The starting design is a 77-residue minibinder that lays two helices and their connecting loop across the strands of the acyl-CoA thioesterase FadM from Paracoccaceae. All structures and binding effects here are computed, not measured in a laboratory.

Target: MQPMRFIVGSRDCDELGHLNVSGYIYYCNRAGSAFMRDIGWPPGQGNGGRRYSFAAVHVVSDYLAEVREGQAILVRAGVAKIGGKSVTFDNRITLEDGTPVFRSLWKSALMDLDTRRAVEVPDDLRSALEVGLVARYWGK

Starting design: MSRREQAIEVGKMFKDVYGEDGDESYSEEEVKLNFLIFLQSMYNNGLIDKPYGSPFDEDFDEEDYKEVEDVFNEVMS

Modelled complex:
Amino acid sequence: MQPMRFIVGSRDCDELGHLNVSGYIYYCNRAGSAFMRDIGWPPGQGNGGRRYSFAAVHVVSDYLAEVREGQAILVRAGVAKIGGKSVTFDNRITLEDGTPVFRSLWKSALMDLDTRRAVEVPDDLRSALEVGLVARYWGK
Amino acid sequence: MSRREQAIEVGKMFKDVYGEDGDESYSEEEVKLNFLIFLQSMYNNGLIDKPYGSPFDEDFDEEDYKEVEDVFNEVMS
């Protein structure tokens, strides 16, 4: 799983040059979208006539260190767990030297946009997501 | 279909997915907040015609939140 690298821009920071709370989420969403595209399931597009979207059911976030405008960050999107009708995404941000900055777990329902129901993760999507499974180190 | 009726159907989905993992570590208030966030996501995806809003909005409506709590209690009981 390759991280995405960003240089933190002024538009994502407060007047003191610190990355806003919304900025951490923004960069994680960018990495998550890239991950989903890399596994053949681009956000908002169909796959085999199935239009799916993930809707967050529970989110836990930890803000571990401040990031300033101009600093480089590495953003890793991964999968902590694949449930029945949900997927828990594991988002992590570090500085280039590995210093932890932010982490979150996003338990998300798999929504079928045509039937408007939460659905079981189909076997092909499950297999695709498995390449992104990460070691569970949040409790270590 | 009324917003409340739509919210009940959304609530059934929320309950089904939320309960998959066993959620002993979360307070009822945390679960309600996540339900409100889920309802906003459902509005953004077109499953609810009118939003309940966000507690971070300047014009957040307490009457709308009371409806969310009523729906939550009905579905989760």

The binder's M13, F14, V17, Y18, F38 and M42 cover a nonpolar patch formed by the target's A55, V57, A109 and M111. At one edge, the binder's D16, E20 and D21 meet a lysine-rich stretch of the target, while its Y26 and N34 lie against the target's H58. This design is the first reference, the one each mutant is compared with until another does better.

Problem: Following V17K/N34Q/N45L, how does the binder compare with the reference?

Solution: It is predicted to bind worse, with no reliable pose. Lysine brings a charge to where V17 rests on the target's A109, which may be costly, and glutamine lengthens a side chain that hydrogen-bonds to the target's H58. N45 hardly reaches the target.

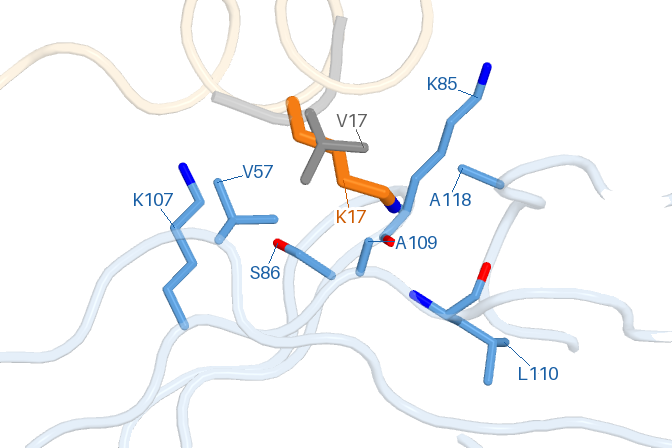
V17K overlaid on the earlier pose near the target's V57, K107 and A109, with the old side chain gray, the new one orange and the target blue. In every panel, a dashed line is a polar contact in that particular model; a bond that most other predictions lack is treated as absent in the text.

Problem: If the reference acquires E20R/D21E/Y26W, which way does binding move?

Solution: Downward, most likely; the model cannot place this mutant with confidence. E20 hydrogen-bonds to the target's S86 and the backbone of G84 and K85, so arginine probably meets repulsion from the nearby lysines. The other changes keep their acidic or aromatic character but add size.

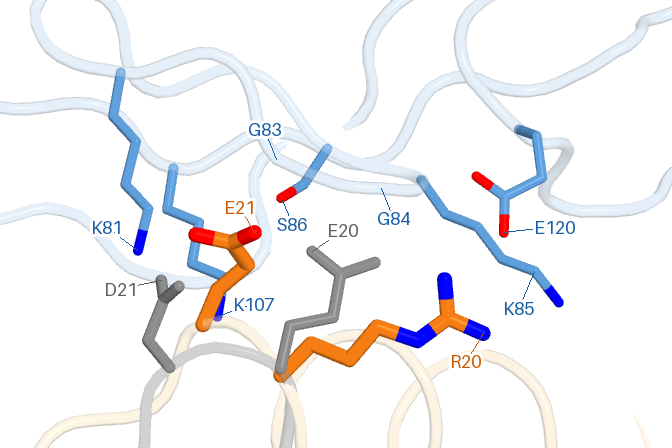
E20R and D21E overlaid on the earlier pose, by the target's K81, K85 and K107.

Problem: Would D21W/Y26N/S41T hurt the binder's grip?

Solution: Yes, binding is expected to weaken, and no dependable pose emerges. Tryptophan cannot replace D21's salt bridges to the target's K81 and K107, a plausible cause. The mutant also gives up the ring lying on the target's H58 and alters S41, which only grazes its A55.

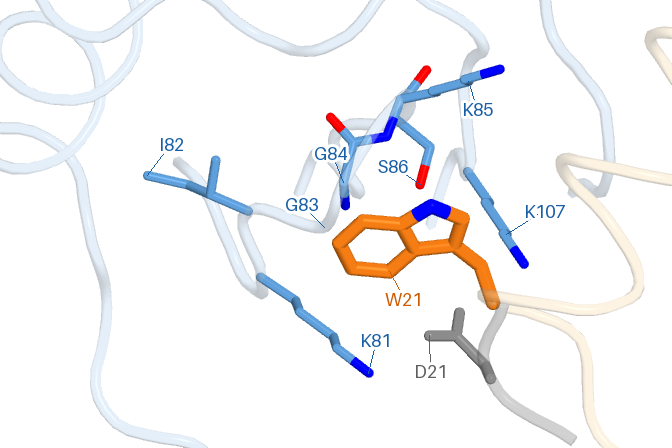
D21W overlaid on the earlier pose, near the target's K81 and K107.

Problem: How does E20K/F38L/G46F compare with the reference?

Solution: Predicted binding is worse and the pose uncertain. Any of the changes could be responsible: lysine reverses a charge beside the target's K85, leucine offers its A55 and V57 less surface, and phenylalanine replaces a flexible glycine whose backbone bonds to its R116.

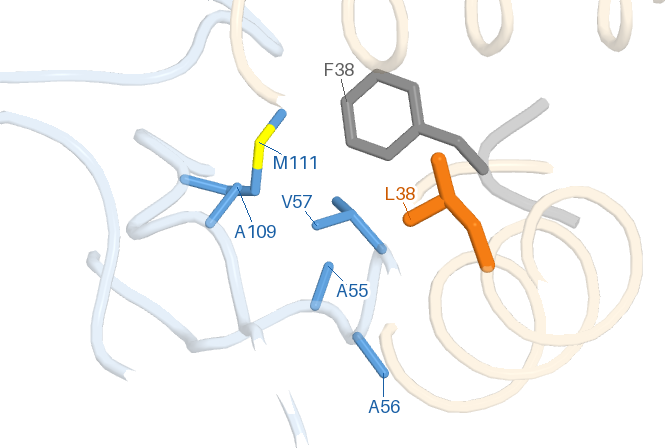
F38L beside the target's A55 and V57.

Problem: Suppose the reference gains V17I. Where does binding go?

Solution: Upward, by prediction, and this becomes the reference. Isoleucine keeps valine's backbone hydrogen bond to the target's K107 and its contact with A109, and also reaches A118. The binder's F38 now touches A109 too. Fuller nonpolar packing seems to outweigh the loss of G46's bond to the target's R116.

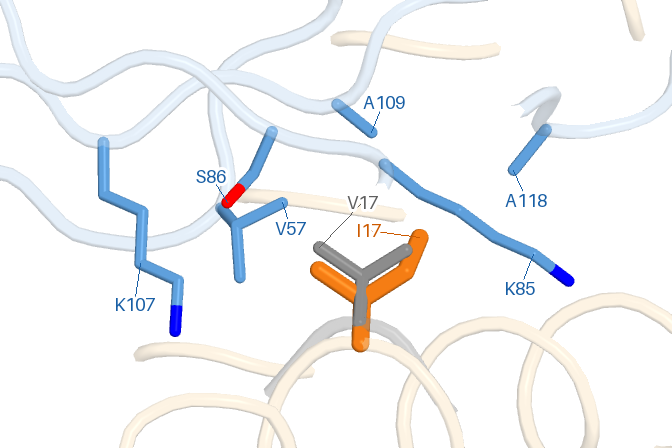
V17I among the target's K107, A109 and A118.

Problem: Does D16N/F38Y/S41N loosen the binder's hold?

Solution: Yes, predicted binding is far weaker, with no trustworthy pose. D16N removes the charge that pairs with the target's K85, and F38Y brings a hydroxyl to the nonpolar patch. S41, which here hydrogen-bonds to the backbone of the target's A56, becomes bulkier. Their separate costs are unknown.

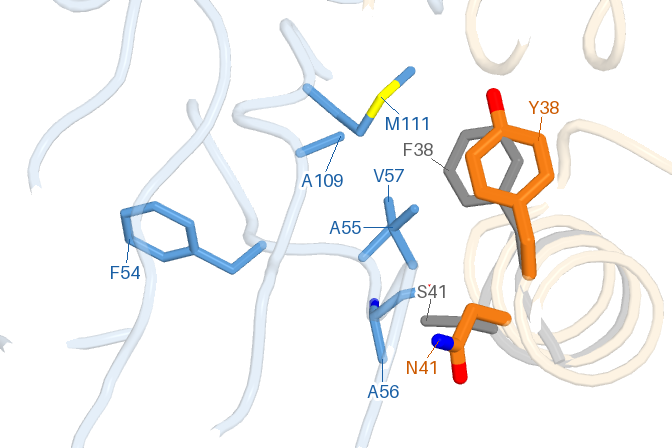
F38Y and S41N overlaid on the earlier pose, by the target's A55, A56 and V57.

Problem: After I17V/L36Y, how does the binder fare?

Solution: It is predicted to bind better and becomes the reference. The restored valine lies on the target's V57 and A109, while the binder's M13 takes over the contact with A118 and its N34 gains V57. Only L36Y now separates this design from the start, so tyrosine appears helpful. It makes no lasting target contact, so its effect is presumably indirect.

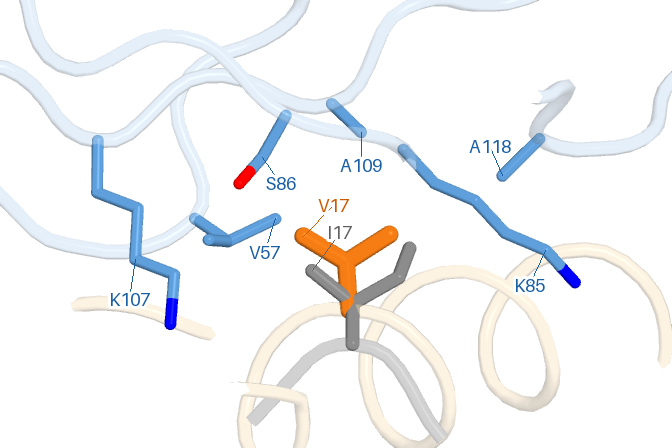
I17V near the target's V57, K107 and A109.

Problem: With E20D/N34A/S54D, which direction would binding take?

Solution: Sharply downward, most likely. Aspartate still hydrogen-bonds to the target's G84–S86 stretch, but alanine loses N34's bonds to the target's H58 and V59 backbone. The binder's V17 also loses its bond to K107, and D21 its salt bridge to K81, suggesting a shifted fit. The binder's position 54 stays off the interface.

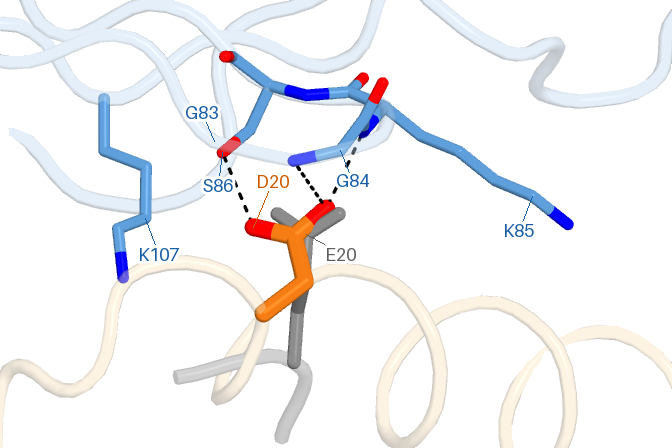
E20D against the target's G83, G84, K85 and S86.

Problem: Would E20Q/M42K/N45S weaken the grip?

Solution: Yes, greatly, according to the model, which finds no convincing pose. Glutamine keeps E20's shape without its charge, lysine puts a charge where M42 rests on the target's M111, and serine may be too short for N45's hydrogen bond to the target's S53.

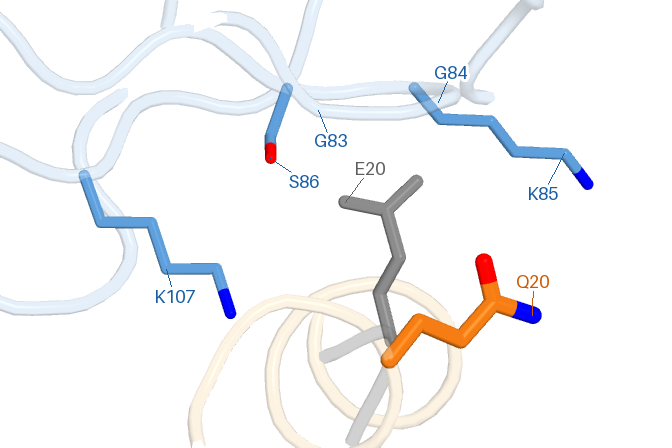
E20Q overlaid on the earlier pose, by the target's G84, K85 and S86.

Problem: How does the E20R/D21T mutant measure up?

Solution: It is predicted to bind far worse, and its placement is unresolved. These changes turn an acidic pair into a net positive one facing the target's K81, K85 and K107. Lost salt bridges and added repulsion are the likely explanation.

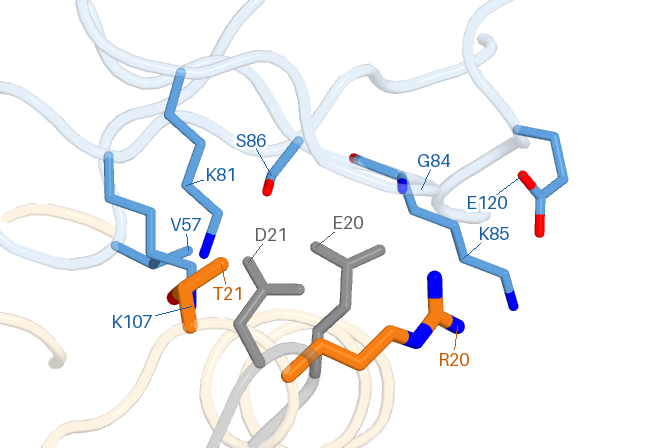
E20R and D21T overlaid on the earlier pose, near the target's K81, K85 and K107.

Problem: If V17M/N34T is introduced, how does binding shift?

Solution: Steeply downward, in the prediction. Methionine reaches the target's M111 and A118 but gives up V57 and the backbone bond to K107. Threonine still touches the target's V57 and H58 but lacks N34's hydrogen bonds. The binder's E9 gains a salt bridge to R116 while D16 loses its own to K85, so new contacts apparently fail to repay the old.

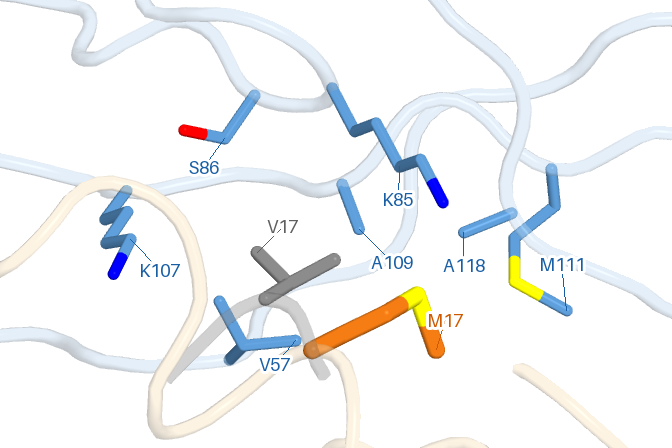
V17M among the target's V57, A109, M111 and A118.

Problem: Would F14Y/E20Y/D23I cost the binder its grip?

Solution: Yes, much weaker binding is expected, and the pose is in doubt. F14Y adds a hydroxyl near the target's nonpolar V57, while E20Y puts a bulky neutral ring where a carboxylate bonds to the target's loop. Either could hurt. D23 has no persistent target contact.

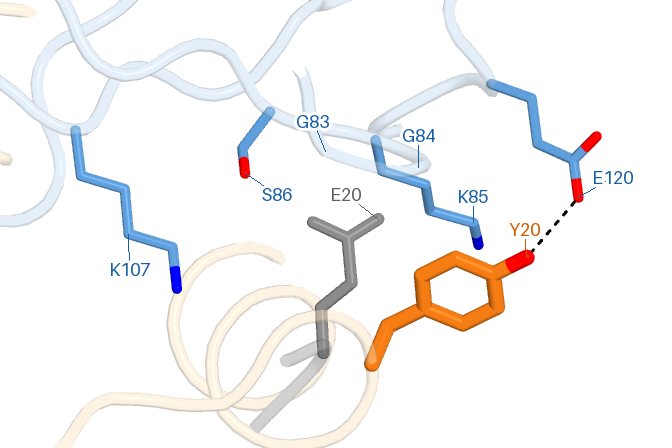
E20Y near the target's G84, K85 and S86.

Problem: Following N34Q/F38M/G46K, how does the binder stand?

Solution: It is modelled as binding far worse, without a settled pose. Glutamine may overshoot N34's partners, the target's H58 and V59, and methionine removes the flat ring covering its A55 and V57. G46K adds positive charge near its R116.

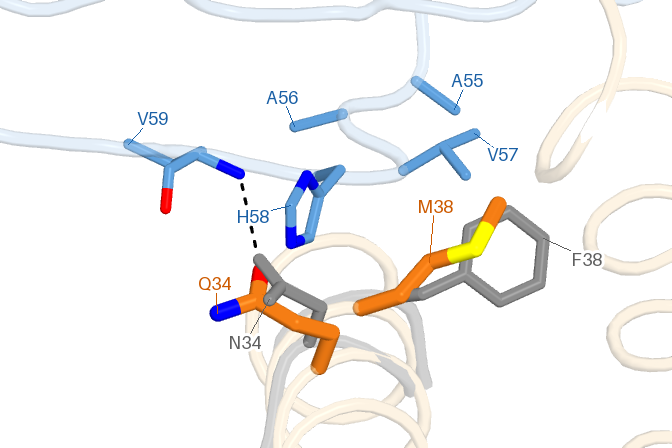
N34Q and F38M over the target's strand from A55 to V59.

Problem: Give the reference M13Q/E24P/I37M. Which way does binding go?

Solution: Strongly upward, by prediction, making this the new reference. Glutamine keeps methionine's contacts with the target's M111 and R117 and adds a hydrogen bond to the A118 backbone. The binder's E9 pairs with R116, and F38 reaches M111. M37 just brushes the target's V59, while P24, off the interface, may stiffen the binder's loop. The credit cannot be divided among the changes.

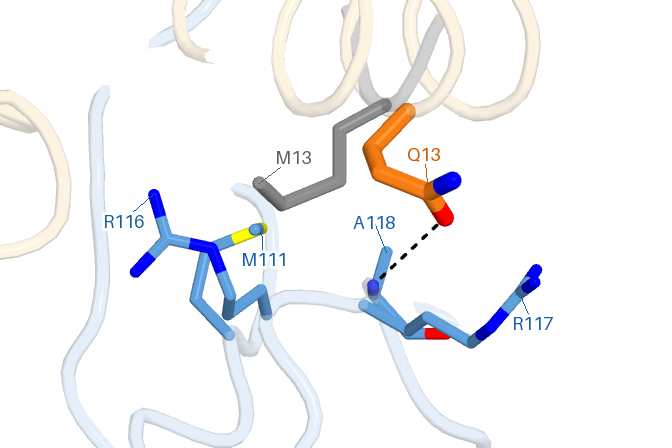
M13Q beside the target's M111, R117 and A118.

Problem: Would E58P harm binding?

Solution: No, predicted binding holds about steady, and the reference stays. This binder loop position makes no regular target contact with either side chain.

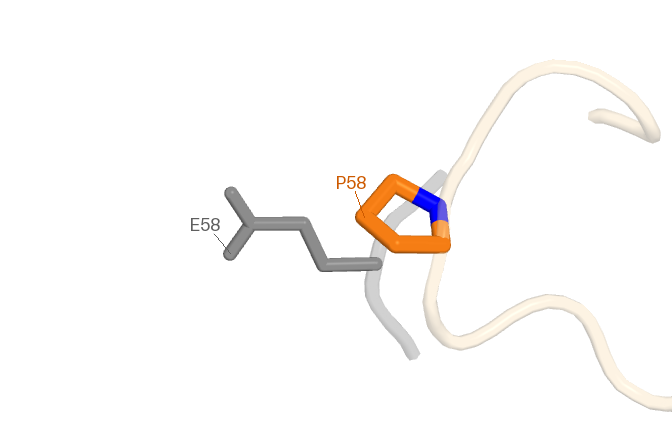
E58P, with no target residue close enough to be drawn.

Problem: How does S27T/N45L/L47V compare?

Solution: It is predicted to bind worse. Leucine at 45 still touches the target's S53 and L113 but cannot make asparagine's hydrogen bond to S53. The shorter valine at 47 keeps its backbone bond to the target's R116 but loses L113. Both losses plausibly matter; position 27 stays clear of the target.

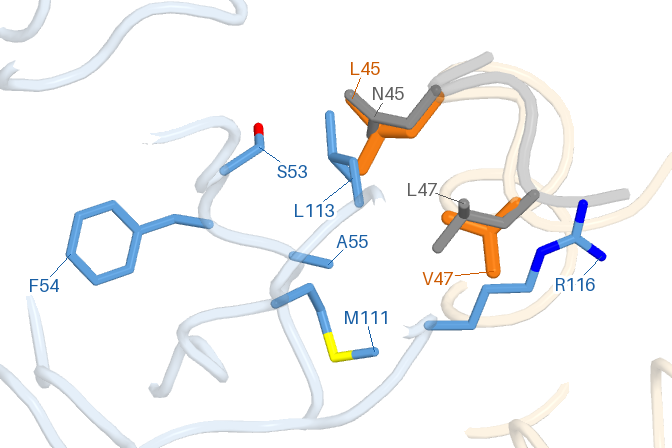
N45L and L47V near the target's S53, L113 and R116.

Problem: If the reference takes on D16E/G19T/Y26E, where does binding head?

Solution: Upward, most likely, and the changes are kept. The longer E16 retains the salt bridge to the target's K85 and also lies against it. E26, like tyrosine, touches and hydrogen-bonds to the target's H58, so a ring seems unnecessary there. T19 makes no sustained contact, and the binder's E20 trades G84 for K107. No change is tested alone.

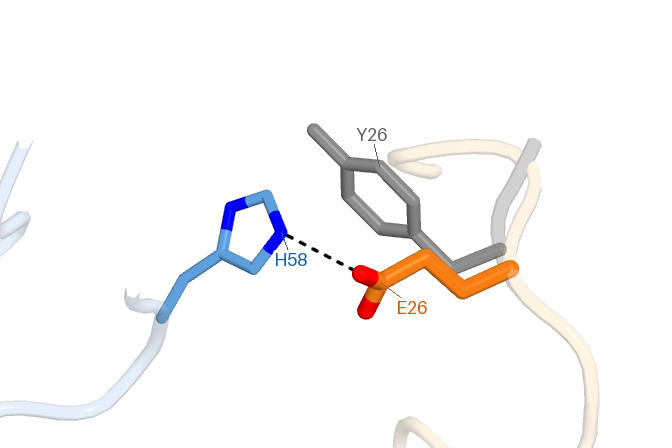
Y26E beside the target's H58.

This last mutant is the best overall. It carries M13Q/D16E/G19T/E24P/Y26E/L36Y/I37M, has a confidently modelled interface and is predicted to bind far better than the start.

Final design: MSRREQAIEVGKQFKEVYTEDGDPSESEEEVKLNFYMFLQSMYNNGLIDKPYGSPFDEDFDEEDYKEVEDVFNEVMS

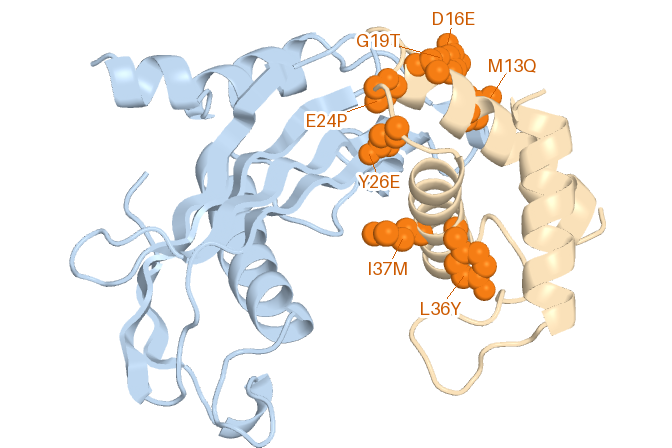
The final complex, with the target pale blue, the binder pale orange and side chains that differ from the start as orange spheres.

For this target, the predictions favor a nonpolar center with acidic and hydrogen-bonding edges. The binder's F14, Y18, F38 and M42, with valine or isoleucine at 17, cover the target's A55, V57, A109 and M111. Acids at binder positions 16, 20 and 21 suit the target's K81, K85 and K107, and E9 pairs with its R116. Among the polar contacts, the binder's Q13 bonds to the A118 backbone, E26 to H58, N34 to the V59 backbone and N45 to S53, while L47 rests on L113 and R116.

The predictions disfavor positive charge facing the target's lysines, and charges or added hydroxyls on the nonpolar patch. Every mutant that replaces the binder's E20, D21, N34, F38 or N45 fares worse, even with a similar side chain. Those changes always come with others, so the case for keeping each residue rests on a recurring pattern rather than an isolated test.